# Shaping a minibinder against a Microvirga response regulator

The target was a response regulator from Microvirga.

Target sequence: MSDPSRPYDLRTVLVAEDDAIIGFDITDALEAAGYAILGPAGSCSDAFAWLENSPPDIAILDAMLQDGPCTELARELQNRAIPFIIYSGRSHKEFAAEFECTKWLEKPSAHEDLITALDQLLARHRDAAPAFPLSTVAAIR

Starting binder sequence: QSKEMKLKRQQRQILREALKRNGGKFDYKTFEYVREEALKLLEEYGSDGIEVYEDFIDALEKYLERQ

Backbone model:
């Protein structure tokens, strides 16, 4: 059960990765950098369940998961204005370019590069998108 | 929560050390070692840690099945 009393500044990352060894390795690195981790989820369906229970601040997605490509998951994250990184092989670079608030990072990358990408994307997201519902923002303006 | 996060970290540490000893390869022998060490660790947490342990082991079993 999610705890709504978590510190306001706690940065949560949903990790959707079907390779358990890679997923656990990423989790170790991100926790050491001060992130809290949801997952790792090996399938899109598991990742959707995490998203419904405890929405993250940012996500890292493999392009292909156990039950198929991450396309619909990425689209849902975009609809919720949750930034994400596509962490995959080079063949999926053009896939990441189809989404806003997204960055592609090639496997394998140093953990430092992954952390830097997360930090940069979160900083851009916080500067560009206030935490208001779109309809509320429109009503104010 | 805190207990679950601590158990998850300790499980990952067991895995990391086992991988180092086996040249970065995760085979059935390494899995058996990790499972046994994670089971010993689970004893410190009792029933509160069972789901966390099972999720960890299931993910590793799925990895091996795909190799």
């Amino acid at each position: 059960m999610s705890d709504p009393s978590r510190p306001y500044d706690l940065r949560t990352v949903l990790v959707a990765e079907d390779d358990a060894i890679i997923g656990f390795d990423i989790t170790d690195a991100l926790e050491a950098a001060g992130y809290a981790i949801l997952g790792p989820a090996g399938s899109c369906s598991d990742a959707f369940a995490w998203l419904e229970n405890s929405p993250p601040d940012i996500a890292i997605l493999d392009a292909m998961l156990q039950d198929g490509p991450c396309t619909e998951l990425a689209r849902e994250l975009q609809n919720r204005a949750i930034p994400f990184i596509i962490y995959s092989g080079r063949s999926h670079k053009e896939f990441a370019a189809e989404f806003e608030c997204t960055k592609w990072l090639e496997k394998p990358s140093a953990h430092e590069d992954l952390i830097t990408a997360l930090d940069q994307l979160l900083a851009r997201h916080r500067d560009a998108a206030p935490a208001f519902p779109l309809s509320t923002v429109a009503a104010i303006r | 929560q805190s207990k679950e996060m601590k158990l998850k970290r300790q499980q990952r540490q067991i895995l990391r050390e086992a991988l180092k000893r086996n040249g970065g390869k995760f085979d059935y022998k390494t899995f058996e070692y990790v499972r046994e060490e994670a089971l010993k660790l689970l004893e410190e947490y009792g029933s509160d840690g069972i789901e966390v342990y099972e999720d960890f082991i299931d993910a590793l079993e799925k990895y091996l099945e795909r190799q």

All structures and effects described here came from computational prediction, and none was measured.

## The binder's arginines and the target helix around F24

Round 1 introduced R16K and K62Y into the binder and ranked far lower than the starting design, which remained the parent sequence. R16, in the binder's first helix, had formed a salt bridge with target D28, while K62, in its third helix, had only grazed target Q66. The variant could not be placed reliably on the target. Lysine keeps arginine's charge but offers fewer hydrogen bonds, which may have mattered.

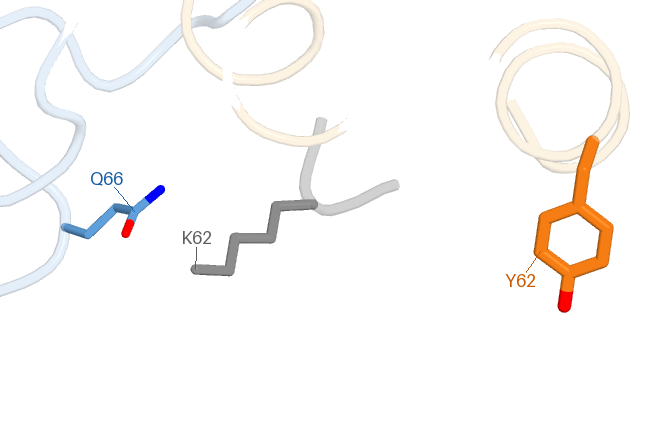
K62Y near target Q66, overlaid on the parent pose, with the old side chain gray, the new one orange and target residues blue. The close-ups each come from a single predicted structure, whose polar contacts are dashed; a bond that most other predictions lack is treated as absent in the text.

Round 2 combined R16K and K62Y with A59L, and the predicted effect was strongly negative. Binder A59 had rested against target F24. Leucine offered more nonpolar surface, but it did not rescue the other two substitutions, and no dependable binding geometry emerged.

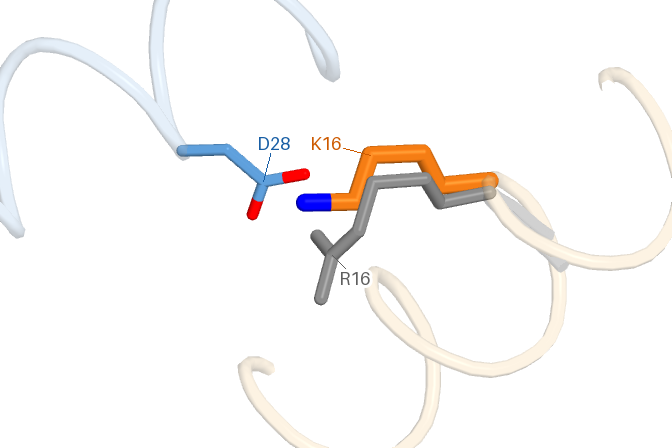
R16K beside target D28, overlaid on the parent pose.

In round 3, F26Y with D55M was predicted to be deleterious. F26, in a binder loop, had lain against target I21, whereas D55 had no consistent partner. A hydroxyl beside a nonpolar isoleucine could be costly to bury, but the variant's placement was too uncertain to show this.

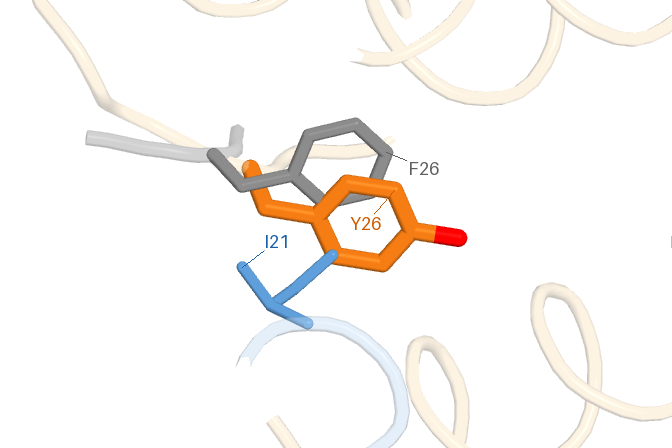
F26Y beside target I21.

Round 4 made R12T, L19Q and F56Q, and ranked far lower. Binder R12 had stretched over target F24, T27 and D28, forming salt bridges with D28 and E31. Binder F56 had also met target F24, and L19 had brushed target I21. No reliable arrangement was found, plausibly because a charged anchor and two hydrophobic side chains disappeared together.

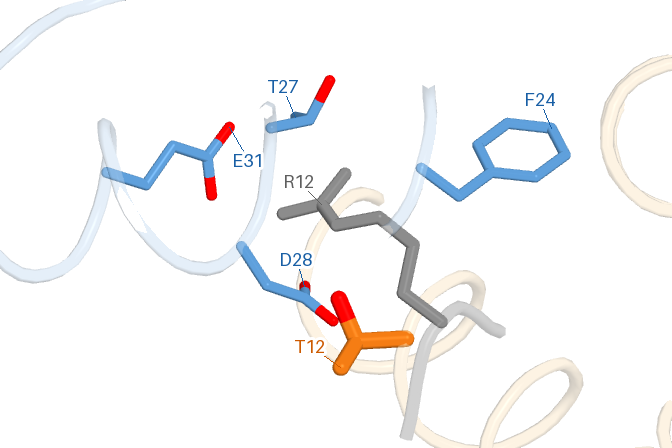
R12T with target F24, T27, D28 and E31, overlaid on the parent pose.

R12H, R16K and Y63W, in round 5, had a strongly negative predicted effect. Both arginines that paired with target D28 were replaced, as was the tyrosine covering target D19 and I21. Histidine is shorter than arginine and mostly uncharged, so it probably suited the acidic patch poorly, although the new contacts could not be established.

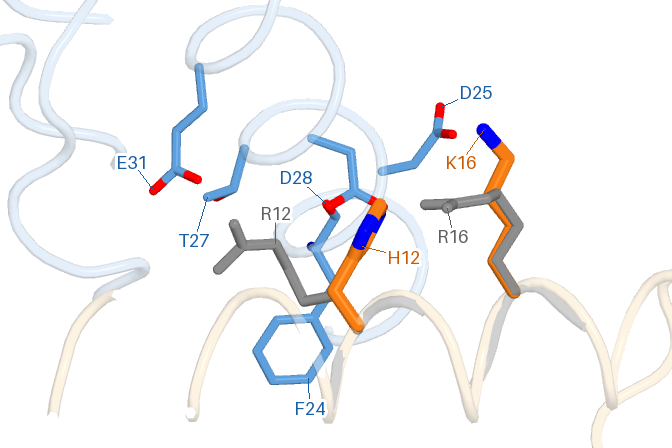
R12H and R16K near target F24, D25, D28 and E31, overlaid on the parent pose.

Round 6 paired R12W with F56L and was predicted to be strongly deleterious. Both original residues had touched target F24, and the variant had no trustworthy placement. Tryptophan can cover an aromatic ring, but it cannot reproduce the salt bridges to target D28 and E31.

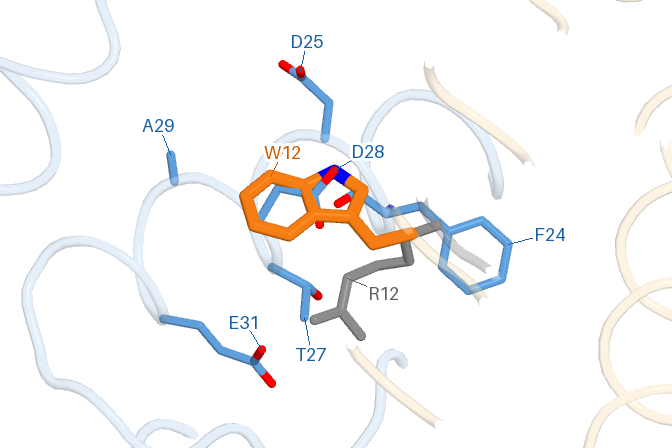
R12W near target F24, T27, D28 and E31, overlaid on the parent pose.

## The binder's third helix and the target loop at D18

Round 7 brought in A59L, Y63T and R66K, ranked higher and became the parent sequence. Where alanine had reached only target F24, L59 also reached D18, A20 and P40. T63 kept the tyrosine's contact with target D19, gave up I21 and hydrogen-bonded to the backbone of A20. K66 retained only the salt bridge from arginine's contacts with target D18. Nearby, binder L60 moved from target F24 to A20. Fuller packing and the new hydrogen bond probably helped, though no substitution was isolated.

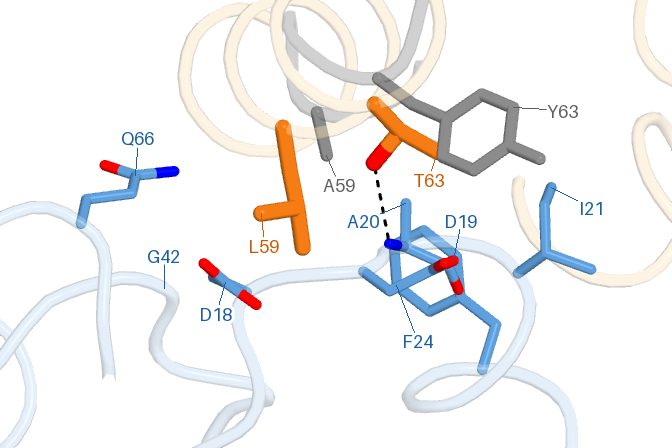
A59L and Y63T among target D18, D19, A20, I21 and F24.

For F56I and T63N, in round 8, the predicted effect was strongly negative, and the parent sequence stayed. The variant's position was unresolved. Asparagine holds its polar group farther out than threonine and may have missed the backbone of target A20, while isoleucine may have packed differently from the ring it replaced.

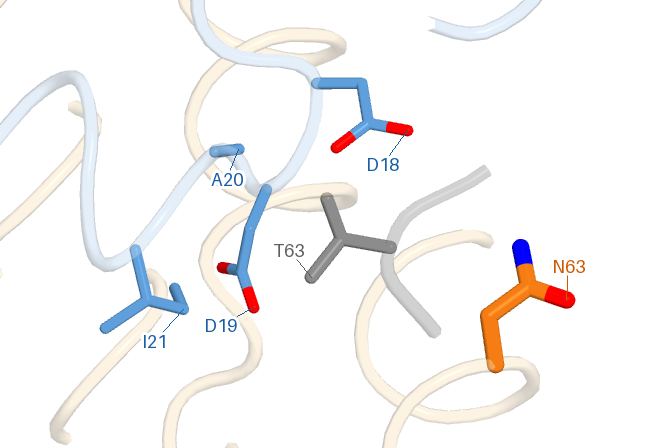
T63N near target D18, D19, A20 and I21, overlaid on the parent pose.

## The target surface around G39 and W50

Round 9, with K8F and D55M, was predicted to be beneficial, and both substitutions were carried forward. K8 had only skimmed target G39 and W50, whereas F8 settled against both. M55 reached target D46 and W50, where aspartate had made no lasting contact. Nonpolar side chains suit a tryptophan ring, and removing a negative charge near target D46 may also have helped.

The binder shifted as well, bringing its E4, M5 and R12 against target W50, L38 and I37, respectively. R12 lost its contact with target F24 and its salt bridge to D28, and binder L15 left target I21.

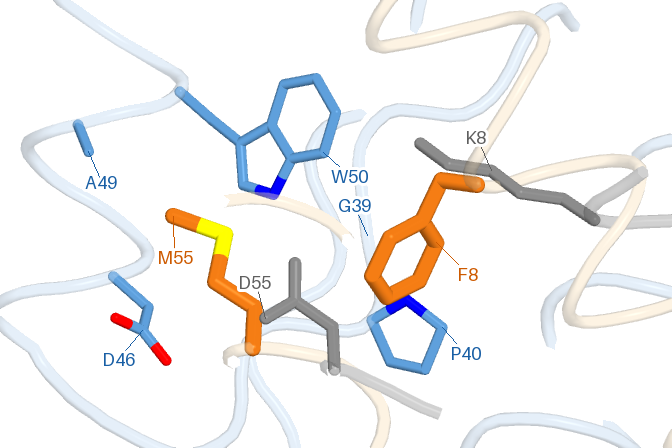
K8F and D55M with target G39, P40, D46, A49 and W50.

R12K and F26Y, in round 10, ranked far below this parent sequence. K12 kept the salt bridge to target E31 and touched F24, but lost arginine's contact with I37 and its hydrogen bond to the G39 backbone. Y26 still met target I21. These changes suggested that position 12 needed more than charge, although F26Y had also appeared in the lower-ranked round 3 and may have contributed.

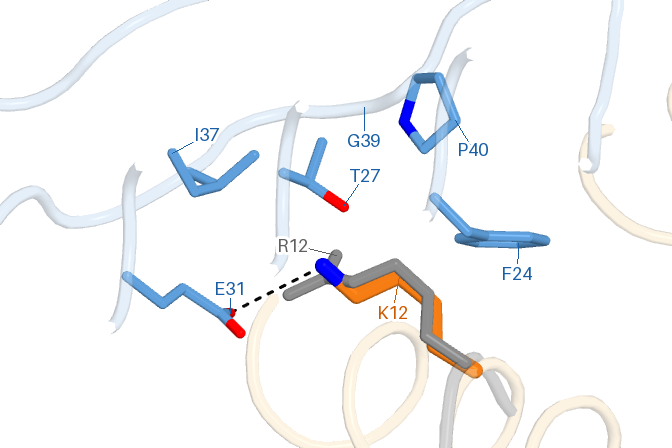
R12K with target F24, E31, I37 and G39.

Round 11 introduced F8M and K62Y, with a positive predicted effect, giving the next parent sequence. M8 covered target G39 and W50 as phenylalanine had, and binder V52 joined it on W50. Y62 lay against target D18 as well as Q66, the lysine's sole partner, while binder K66 lost its salt bridge to D18. The broader packing may have outweighed that loss. K62Y was thus acceptable here, hinting that R16K had been the liability in the first two rounds.

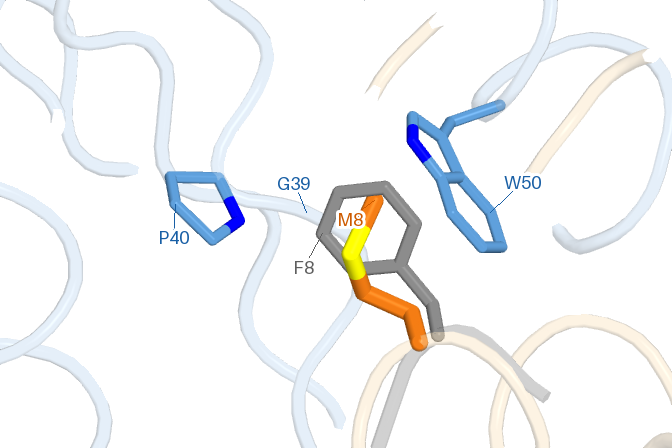
F8M beside target G39, P40 and W50.

In round 12, E51L with L59A was predicted to be strongly deleterious and was dropped. E51 had scarcely reached target A49, and L51 found no regular partner. L59 had filled the space by target D18, A20 and P40, whereas alanine made only glancing contacts. Binder T63 and L19 also lost packing against target A20 and I21, respectively. The missing bulk at position 59 was the likelier cause.

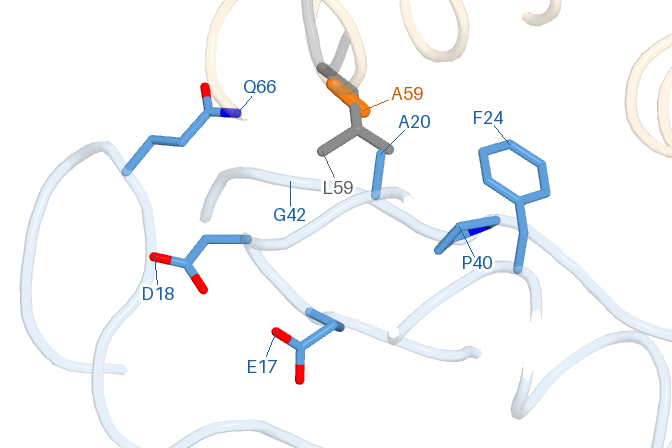
L59A among target D18, A20, F24, P40 and Q66.

## The target's acidic side chains and their partners

Round 13 made L15F and R16K and ranked far lower. F15 stayed on target F24, and K16 kept arginine's partners, target F24 and D28, while adding I21 and a salt bridge to D25. The binder shifted, however: R12 gained a salt bridge to target D28, but E4, M5 and R12 lost target W50, L38 and I37. The extra ion pairs apparently did not compensate for that packing.

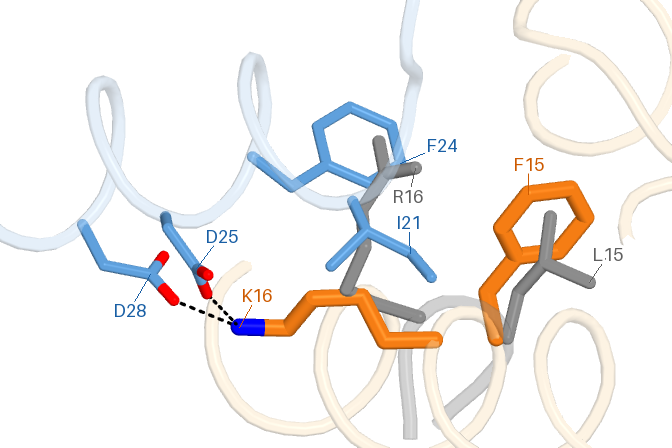
R16K and L15F near target I21, F24, D25 and D28, with the parent binder overlaid on the new pose.

The predicted effect of R9K and K25V, in round 14, was strongly negative. R9 had leaned on target E31, which the shorter lysine hardly reached. Binder position 25 had no stable target contact with either residue, and M8 gained target L38. These small changes did not readily explain so large a drop.

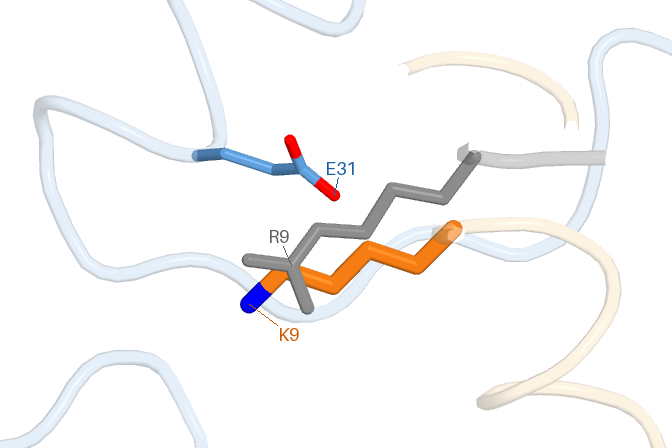
R9K beside target E31.

Round 15 combined R12E with F56L and ranked far lower. R12 had touched target T27 and I37, paired with E31 and hydrogen-bonded to the G39 backbone, while binder F56 no longer had a persistent target contact. The variant could not be positioned with confidence. Glutamate would be expected to repel target E31 and could not donate the hydrogen bond, though F56L may also have disturbed the binder's own packing.

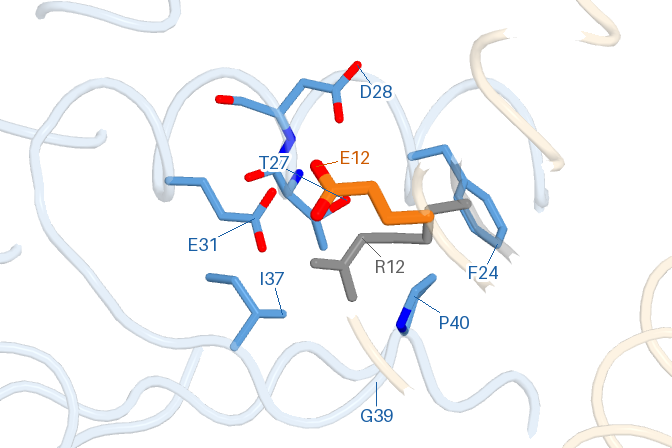
R12E near target T27, E31, I37 and G39, overlaid on the parent pose.

M8N and Y62Q, in round 16, were predicted to be strongly deleterious. M8 had covered target G39 and W50, and Y62 had covered target D18 and Q66. No credible complex was obtained, perhaps because the smaller, polar amides removed packing surface at both sites.

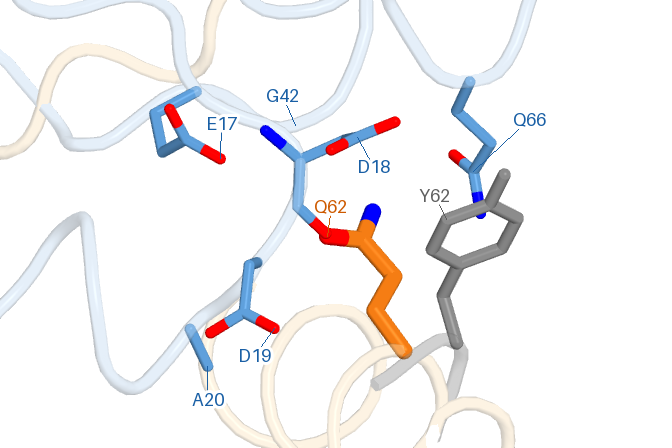
Y62Q near target D18 and Q66, overlaid on the parent pose.

## The interface as a whole

The best design was that of round 11, which ranked far above the start and had a confidently predicted interface. It carried K8M, D55M, A59L, K62Y, Y63T and R66K.

Final binder sequence: QSKEMKLMRQQRQILREALKRNGGKFDYKTFEYVREEALKLLEEYGSDGIEVYEMFIDLLEYTLEKQ

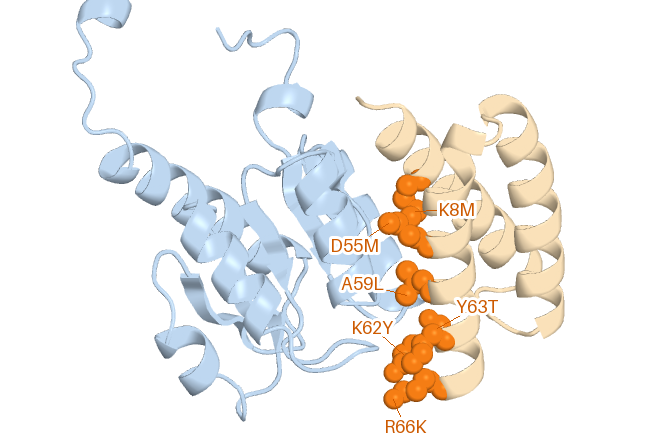
The final complex, with the target pale blue, the binder pale orange and side chains that differ from the start as orange spheres.

The predictions favored arginine at binder position 12, where it combined a salt bridge to target E31 with packing and a backbone hydrogen bond, flanked by arginines at 9 and 16 facing target E31 and D28. They favored nonpolar cover on two patches: binder M8, V52 and M55 around target W50, and binder L15, L19 and F26 over target F24 and I21. Near target D18 and A20, the preferred binder combination was a bulky aliphatic residue at 59, an aromatic at 62 and a small hydrogen-bonding residue at 63.

Since substitutions always came in groups, what to avoid remained an inference. Every variant that replaced one of those three arginines, even with lysine, ranked lower, as did those that replaced binder F26 or F56, shrank L59, or put amides at 8, 62 or 63. Keeping the charge alone appeared insufficient for this target, where the predictions favored side chains that also supplied reach and close packing.